Client: A phenylalanine in a loop marks one end of this site on the helicase ATP-binding domain of Dbp5, an ATP-dependent RNA helicase from Aspergillus oryzae. I have a 73-residue minibinder against it.

Target: LLLNNPPKNLVGQSQSGTGKTAAFVLNALSRLDLSTEQAQKTPQALILAPTRELARQIVGVIQCMGQFLDGLNVSTAVPADTNSRHSKIESSVVVGTPGTVMDMIRKRVMVANKLKVLVLDEADNMLDQQGLGDQCIRVKALLPKDIQVVLFSATFPTHVHQYASKFAPQANEL

Starting binder: SEKYDSPILQGFFDGDPGLRDKANRVVRRMLRRILKKIPKKEDKLRFLKIARKEFGGFFDSVFDELLEEVRNE

Computed backbone of the complex, before any changes:
């Protein structure tokens, strides 16, 4: 399902826990091309999280699960990390908060044209924080139109469900 | 229009047998794709043990199957 070719969008309802994160990390890692140095340095998977704390947790899981993949590098795109001026993103996986990622793509610090997977984690929490939902939409608009979109949320009240339908159209829903 | 069984992971956690089988197949396929990217047998075994821990006990039957396959390479 997640590995179909072409891959289909996925919308998942899941409680917080390691199983959800392991699932979307596994999907992202399985789709990476690490065969050349240029591919290793080019973003292919982007994971958006509502807080820098969650983004760092996700990076940890990726580093742990991906430690035997030669050439895997993960970048964190959160506000505290942007103090590194002129640092171009040179990793296959990027995890960050929507505003910082949007800024990096617009400033060409991060190249987005090879992205294969976009994950939005904790969509209900994104919508609870002012402006993050709109920022995720703006990020998605800068990405290839054929990207696989994966959205996870613990709850799906009406406004979250409506957002997910727009963000991940024609998705398999849980 | 639904293209996939959207409750695959949720159904696995809720104990639905049909969804559990579908989730097992998806996870097995993803794990095999990653294993092909790992050249050393001992690193494949370490990867599977780490990934099993990250899944928190879910999919243990898939991990047992793949561990045996790698051990027999």
């Amino acid at each position: 399902l997640l590995l179909n070719n072409p891959p289909k969008n996925l919308v998942g309802q899941s409680q917080s826990g390691t199983g959800k994160t392991a699932a979307f990390v596994l999907n992202a890692l399985s789709r990476l091309d690490l065969s050349t140095e240029q591919a290793q340095k080019t973003p292919q998977a982007l994971i958006l999280a509502p807080t820098r704390e969650l983004a760092r947790q996700i990076v940890g899981v990726i580093q742990c699960m991906g430690q035997f993949l030669d050439g895997l590098n993960v970048s964190t795109a959160v506000p505290a990390d942007t103090n590194s001026r002129h640092s171009k993103i040179e990793s296959s996986v990027v995890v960050g908060t929507p505003g910082t990622v949007m800024d990096m793509i617009r400033k060409r610090v991060m190249v987005a044209n090879k992205l294969k997977v976009l994950v939005l984690d904790e969509a209900d929490n994104m919508l609870d924080q002012q402006g993050l939902g709109d920022q995720c939409i703006r990020v998605k608009a800068l990405l290839p139109k054929d990207i696989q979109v994966v959205l996870f949320s613990a709850t799906f009240p009406t406004h979250v469900h409506q957002y997910a339908s727009k963000f991940a159209p024609q998705a398999n829903e849980l | 229009s639904e293209k996939y069984d959207s409750p695959i992971l949720q159904g696995f956690f809720d104990g639905d047998p049909g969804l559990r089988d579908k989730a097992n197949r998806v996870v097995r396929r993803m794990l095999r794709r990653i294993l092909k990217k790992i050249p050393k047998k001992e690193d494949k075994l370490r990867f599977l043990k780490i990934a099993r821990k990250e899944f928190g006990g879910f999919f243990d039957s898939v991990f047992d199957e793949l561990l045996e396959e790698v051990r027999n390479e």

Consultant: That is target Phe68, surrounded by binder Ile38, Asp43, Arg46, Phe47 and Ile50. All structures and binding changes here are computed from modelled interfaces, and none is measured. Each design is compared with its parent, the best one so far.

Client: Take S6M and I8W in helix 1. Ser6 only grazes target Leu174, and Ile8 rests on target Leu1.

Consultant: Predicted binding is far stronger, and this becomes the parent. The binder repositions, with Met6 against target Phe24, Asn27, Val150 and Phe152, while Trp8 just brushes Leu174. Filling that mostly nonpolar patch probably helps, though the edits aren't separated.

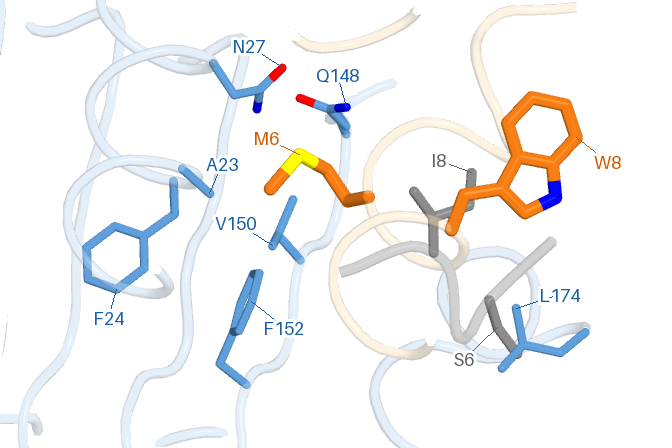
S6M and I8W near target Phe24, Phe152 and Leu174, with the old binder overlaid on the new pose, old side chains gray, new ones orange and target residues blue. Throughout, dashed lines are the polar contacts of just the one model drawn; the text follows the consensus of the predictions, so the two can differ.

Client: What about M6D and F13L? Met6 occupies that patch, and Phe13 lies against target Gly19, Lys20 and Ala23.

Consultant: The pair is predicted to be strongly deleterious. Neither replacement holds a steady contact. Aspartate's charge likely suits the patch poorly, and leucine may lack the reach.

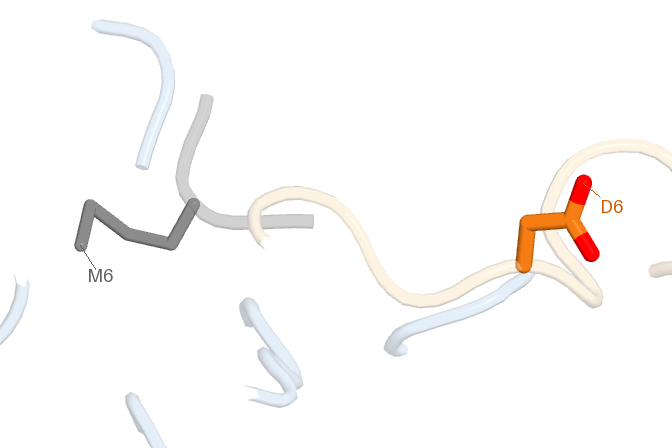
M6D, with the old binder overlaid on the new pose and no target residue near enough to draw.

Client: And D43Y with E54K, in helix 3? Asp43 touches target Phe68, and Glu54 target Met65.

Consultant: This underperforms in silico. Tyr43 keeps its partner and Lys54 adds target Cys64, but binder Ile50 loses Cys64, and binder Lys37 loses a hydrogen bond to the target Leu29 backbone. Those losses may outweigh the gain.

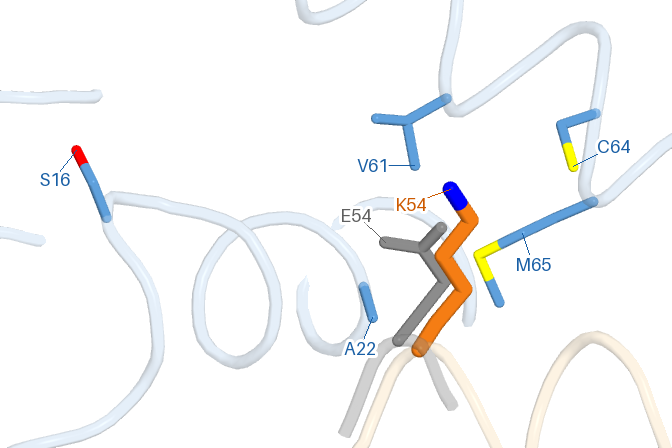
E54K near target Cys64 and Met65.

Client: How about Y4R, F47I and E54S? Tyr4 skims target Glu173, Phe47 meets target Phe68, and Glu54 meets target Met65.

Consultant: Predicted binding is much weaker. Arg4 has no lasting contact and Ser54 only faint ones. Ile47 touches target Met65 and Phe68, but binder Ile50 leaves Cys64 and Phe68, suggesting that helix 3 sits less snugly.

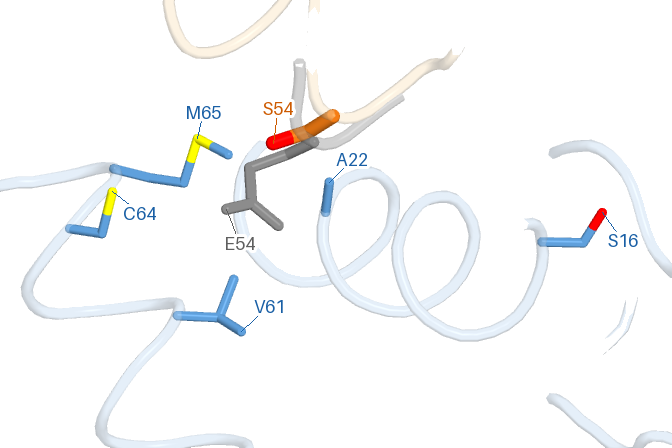
E54S near target Ala22 and Met65.

Client: Consider L9F, Q10I and M30L. Leu9 brushes target Ala23, Gln10 contacts target Phe152 and Phe156, and Met30 covers target Leu26, Asn27 and Ser30.

Consultant: They are predicted to destabilize the complex. Phe9 settles on target Ala23 and Phe152, and Leu30 keeps methionine's partners, but Ile10 moves to target Gln13. Losing glutamine's contacts could be the cost.

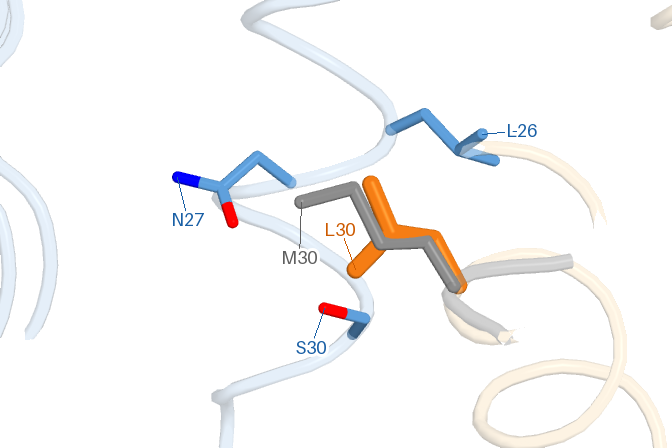
M30L beside target Leu26, Asn27 and Ser30.

Client: What of M6I, R46Y and F55Y? Met6 sits by target Phe24, Arg46 on target Phe68, and Phe55 across target Ala22, Ala23 and Leu26.

Consultant: The design underperforms badly in silico. Tyr46 stays on target Phe68, but Ile6 disengages and Tyr55 retains only target Leu26. Branched isoleucine may lack methionine's reach, and a hydroxyl may fit poorly beside the alanines.

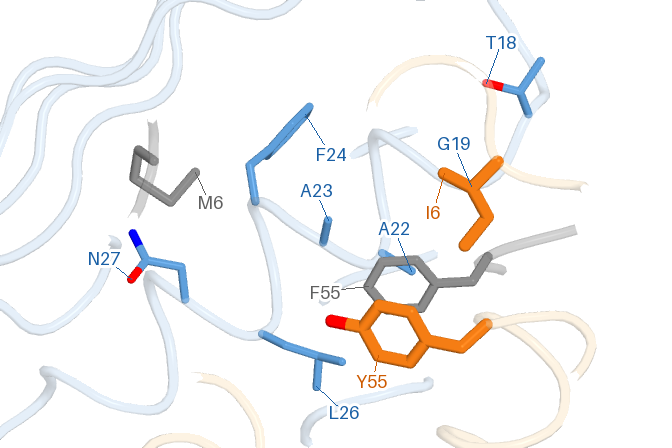
F55Y and M6I with target Ala22, Ala23, Phe24 and Leu26.

Client: And D43G, R46K and K53R? Asp43 and Arg46 both touch target Phe68, while Lys53 has no regular partner.

Consultant: Predicted binding is far weaker. Lys46 still reaches target Phe68, but Gly43 hardly does, and Arg53 stays free. Binder Phe47 also loses that ring, and binder Lys37 drops two hydrogen bonds. Glycine may loosen helix 3.

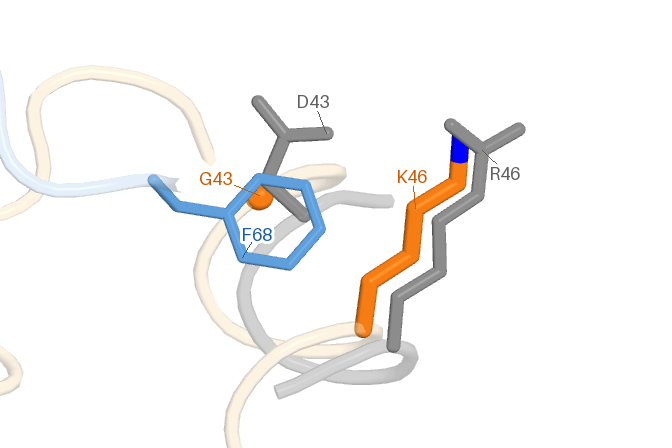
R46K and D43G beside target Phe68.

Client: Suppose we pair F47I with F55T. Phe47 rests on target Phe68, and Phe55 on target Ala22, Ala23 and Leu26.

Consultant: That is predicted to destabilize the complex greatly. Ile47 contacts target Met65 and Phe68, but Thr55 scarcely reaches the surface, and binder Ile50 loses both partners. The smaller side chains probably cannot replace the rings' nonpolar bulk.

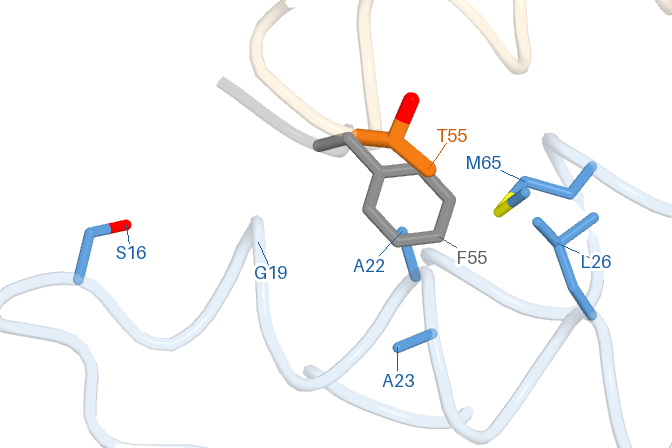
F55T near target Ala22, Ala23 and Leu26.

Client: What happens with P7Y and I34W? Pro7 contacts target Ala171 and Leu174, and Ile34, in helix 2, target Leu26, Leu29 and Ser30.

Consultant: The predicted effect is strongly deleterious. Tyr7 trades target Leu174 for Asn172. Trp34 reaches target Met65, but both it and binder Met30 lose target Ser30. Tryptophan may be too bulky here, though removing proline could also matter.

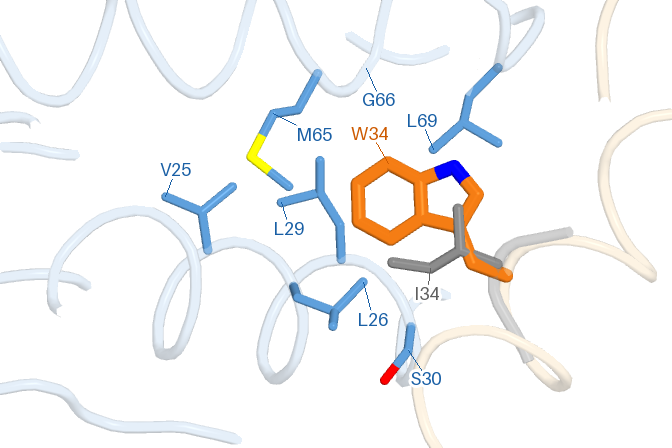
I34W among target Leu26, Leu29, Met65 and Leu69.

Client: And M30G with E54H? Met30 spans target Leu26, Asn27 and Ser30, and Glu54 touches target Met65.

Consultant: Predicted binding is weaker. His54 adds target Val61 and Cys64, while Gly30 makes only glancing contacts. Glycine likely leaves a gap against the target helix.

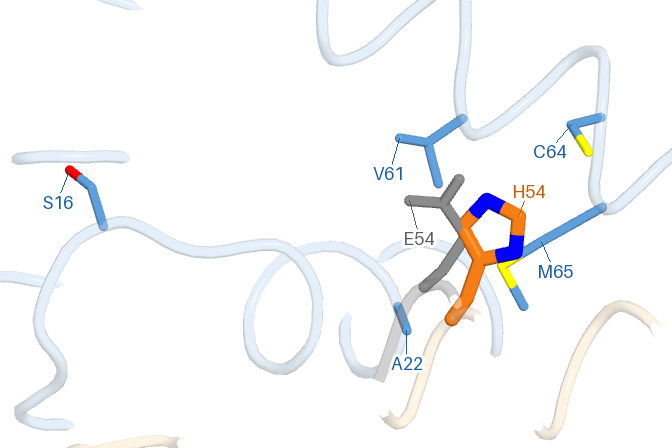
E54H near target Val61, Cys64 and Met65.

Client: How do V27F and K37R fare? Val27 grazes target Leu26. Lys37 leans on target Leu69 and hydrogen-bonds to the target backbone at Leu29, Ser30 and Leu32.

Consultant: They underperform in silico. Phe27 engages target Leu26 as binder Leu31 loses it, and Arg37 gives up target Ser30 and Leu69. Lysine's compact ammonium group may fit those backbone carbonyls better.

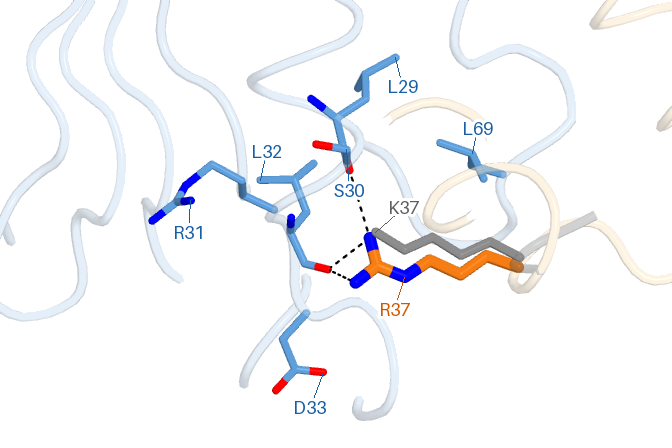
K37R with target Leu29, Ser30, Leu32 and Leu69.

Client: What about G11K and E54A? Gly11 has no steady partner, and Glu54 lies on target Met65.

Consultant: These are predicted to be deleterious. Lys11 finds no partner either, and Ala54 only skims the target. Shortening that side chain may cost packing, although the larger lysine and histidine also appear in designs with weaker predicted binding.

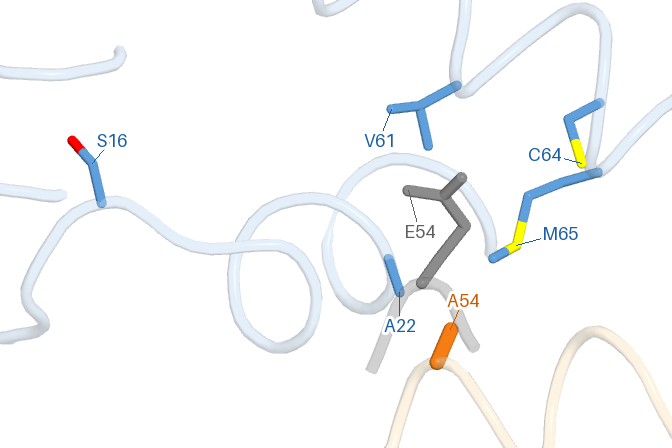
E54A near target Ala22 and Met65.

Client: Take W8I, F13M and D14N. Trp8 brushes target Leu174, Phe13 covers target Gly19, Lys20 and Ala23, and Asp14 forms a salt bridge with that lysine.

Consultant: This outperforms the parent in silico, and all three edits carry forward. Ile8 has no stable contact, Met13 keeps target Gly19 and Lys20, and Asn14 hydrogen-bonds to Lys20. Binder Met6 gains target Ala23, and binder Phe47 gains target Met65. The slimmer Met13 may give Met6 room, but no edit can be credited alone.

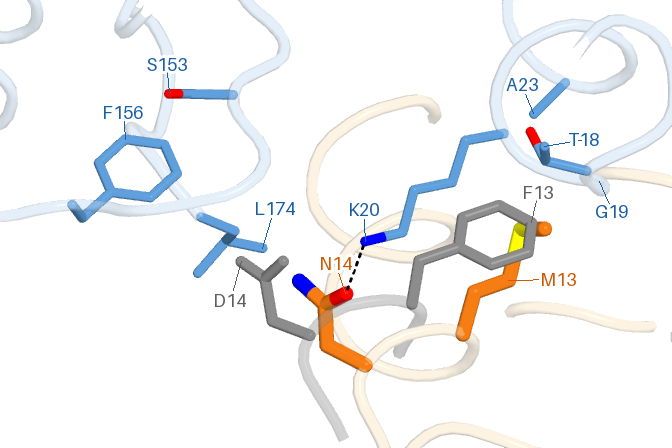
F13M and D14N near target Gly19, Lys20 and Ala23.

Client: And L31A with F55W? Both original residues touch target Leu26, and Phe55 also covers target Ala22 and Ala23.

Consultant: Binding is predicted to be weaker. Trp55 keeps the same partners, but Ala31 hardly reaches target Leu26, and binder Phe47 loses target Met65. Thinner nonpolar coverage is a plausible cause.

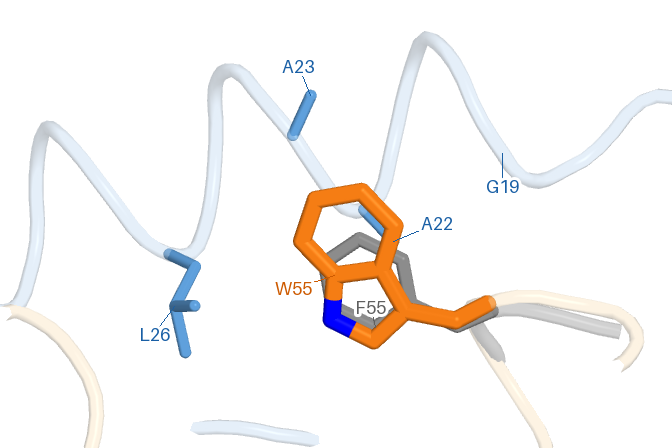
F55W near target Ala22, Ala23 and Leu26, with the old binder overlaid on the new pose.

Client: What of F47R and E54D? Phe47 contacts target Met65 and Phe68. Glu54 also touches Met65, and its backbone hydrogen-bonds to that of target Gly19.

Consultant: They are predicted to be severely deleterious. The binder cannot be placed reliably, so there are no contacts to interpret. A charge at a nonpolar position is one possible cause.

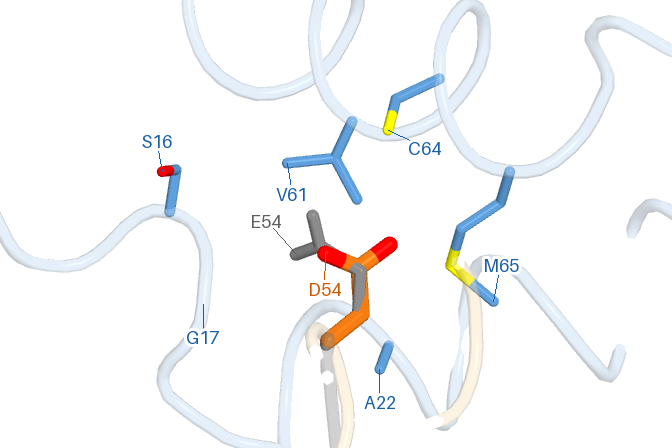
E54D overlaid on the parent's pose, near target Ala22, Cys64 and Met65.

Client: Consider G11S, V27M and I50L. Gly11 is unengaged, Val27 skims target Leu26, and Ile50 meets target Cys64 and Phe68.

Consultant: The set is predicted to be roughly neutral, so the parent stays. Ser11 remains free, Met27 engages target Leu26, and Leu50 trades target Phe68 for Met65. Gains and losses across the interface seem to cancel.

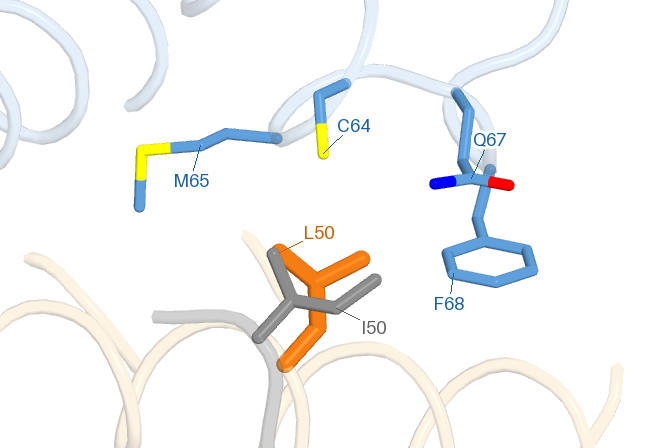
I50L near target Cys64, Met65 and Phe68.

Client: How about Q10V and M13T? Gln10 hydrogen-bonds to the target Leu151 backbone and rests on Phe152. Met13 covers target Gly19 and Lys20.

Consultant: Predicted binding is much weaker. Val10 merely grazes target Val11, Thr13 disengages, and binder Glu2 loses its salt bridge to target Arg31. Both replacements are probably too short, and valine's side chain cannot hydrogen-bond.

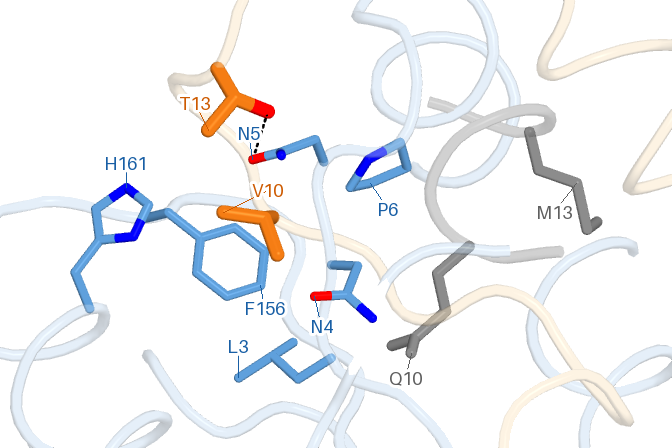
Q10V and M13T near target Leu3, Asn4 and Phe156, with the old binder overlaid on the new pose.

Client: And M6E with Q10I? Met6 touches target Ala23, Phe24, Asn27, Val150 and Phe152, while Gln10 holds target Leu151 and Phe152.

Consultant: The pair underperforms in silico. Glu6 keeps all those partners except target Ala23 and hydrogen-bonds to the Phe24 backbone. Ile10 touches target Lys20 and Phe152 but lacks the Leu151 bond. That loss, or burying a charge, may explain it.

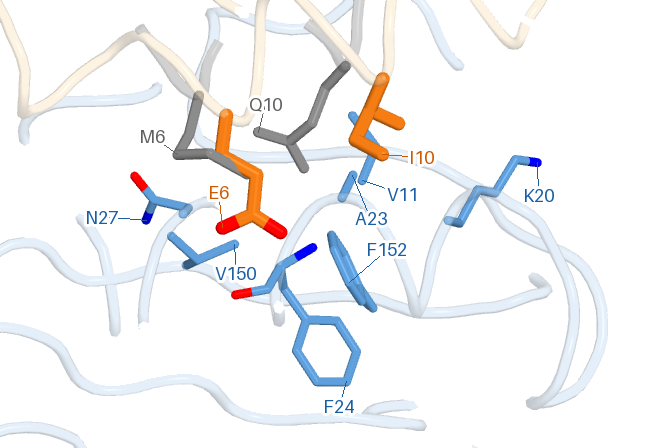
M6E and Q10I among target Lys20, Phe24, Val150 and Phe152.

Client: Which design ranks highest overall?

Consultant: The one carrying S6M, F13M and D14N, with position 8 back to isoleucine. Its modelled interface is confident, and its predicted binding is far stronger than the starting binder's.

Final binder: SEKYDMPILQGFMNGDPGLRDKANRVVRRMLRRILKKIPKKEDKLRFLKIARKEFGGFFDSVFDELLEEVRNE

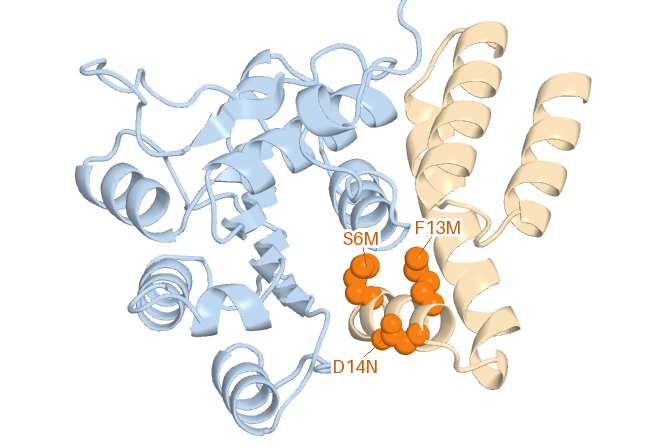
The final complex, with the target pale blue, the binder pale orange and side chains that differ from the start as orange spheres.

Client: So what does this target want from a binder?

Consultant: The edits come in groups, so preferences at single positions are inferred. In helix 1, the predictions favor flexible, nonpolar Met6 in the target's Phe24 and Phe152 patch, Gln10 bonding to the target backbone, and Met13 with Asn14 at target Lys20. In helix 2, they favor aliphatic Met30, Leu31 and Ile34 around target Leu26, with Lys37 reaching the backbone carbonyls. In helix 3, they favor aromatic Phe47 by target Met65 and Phe68, Glu54 by Met65, and Phe55 over target Ala22, Ala23 and Leu26.

Binder positions 11, 27 and 50 appear to tolerate mild changes. The predictions argue against charges at 6 or 47, glycine at 30 or 43, tryptophan at 34, and short or branched replacements at 6, 10, 13, 47 or 55.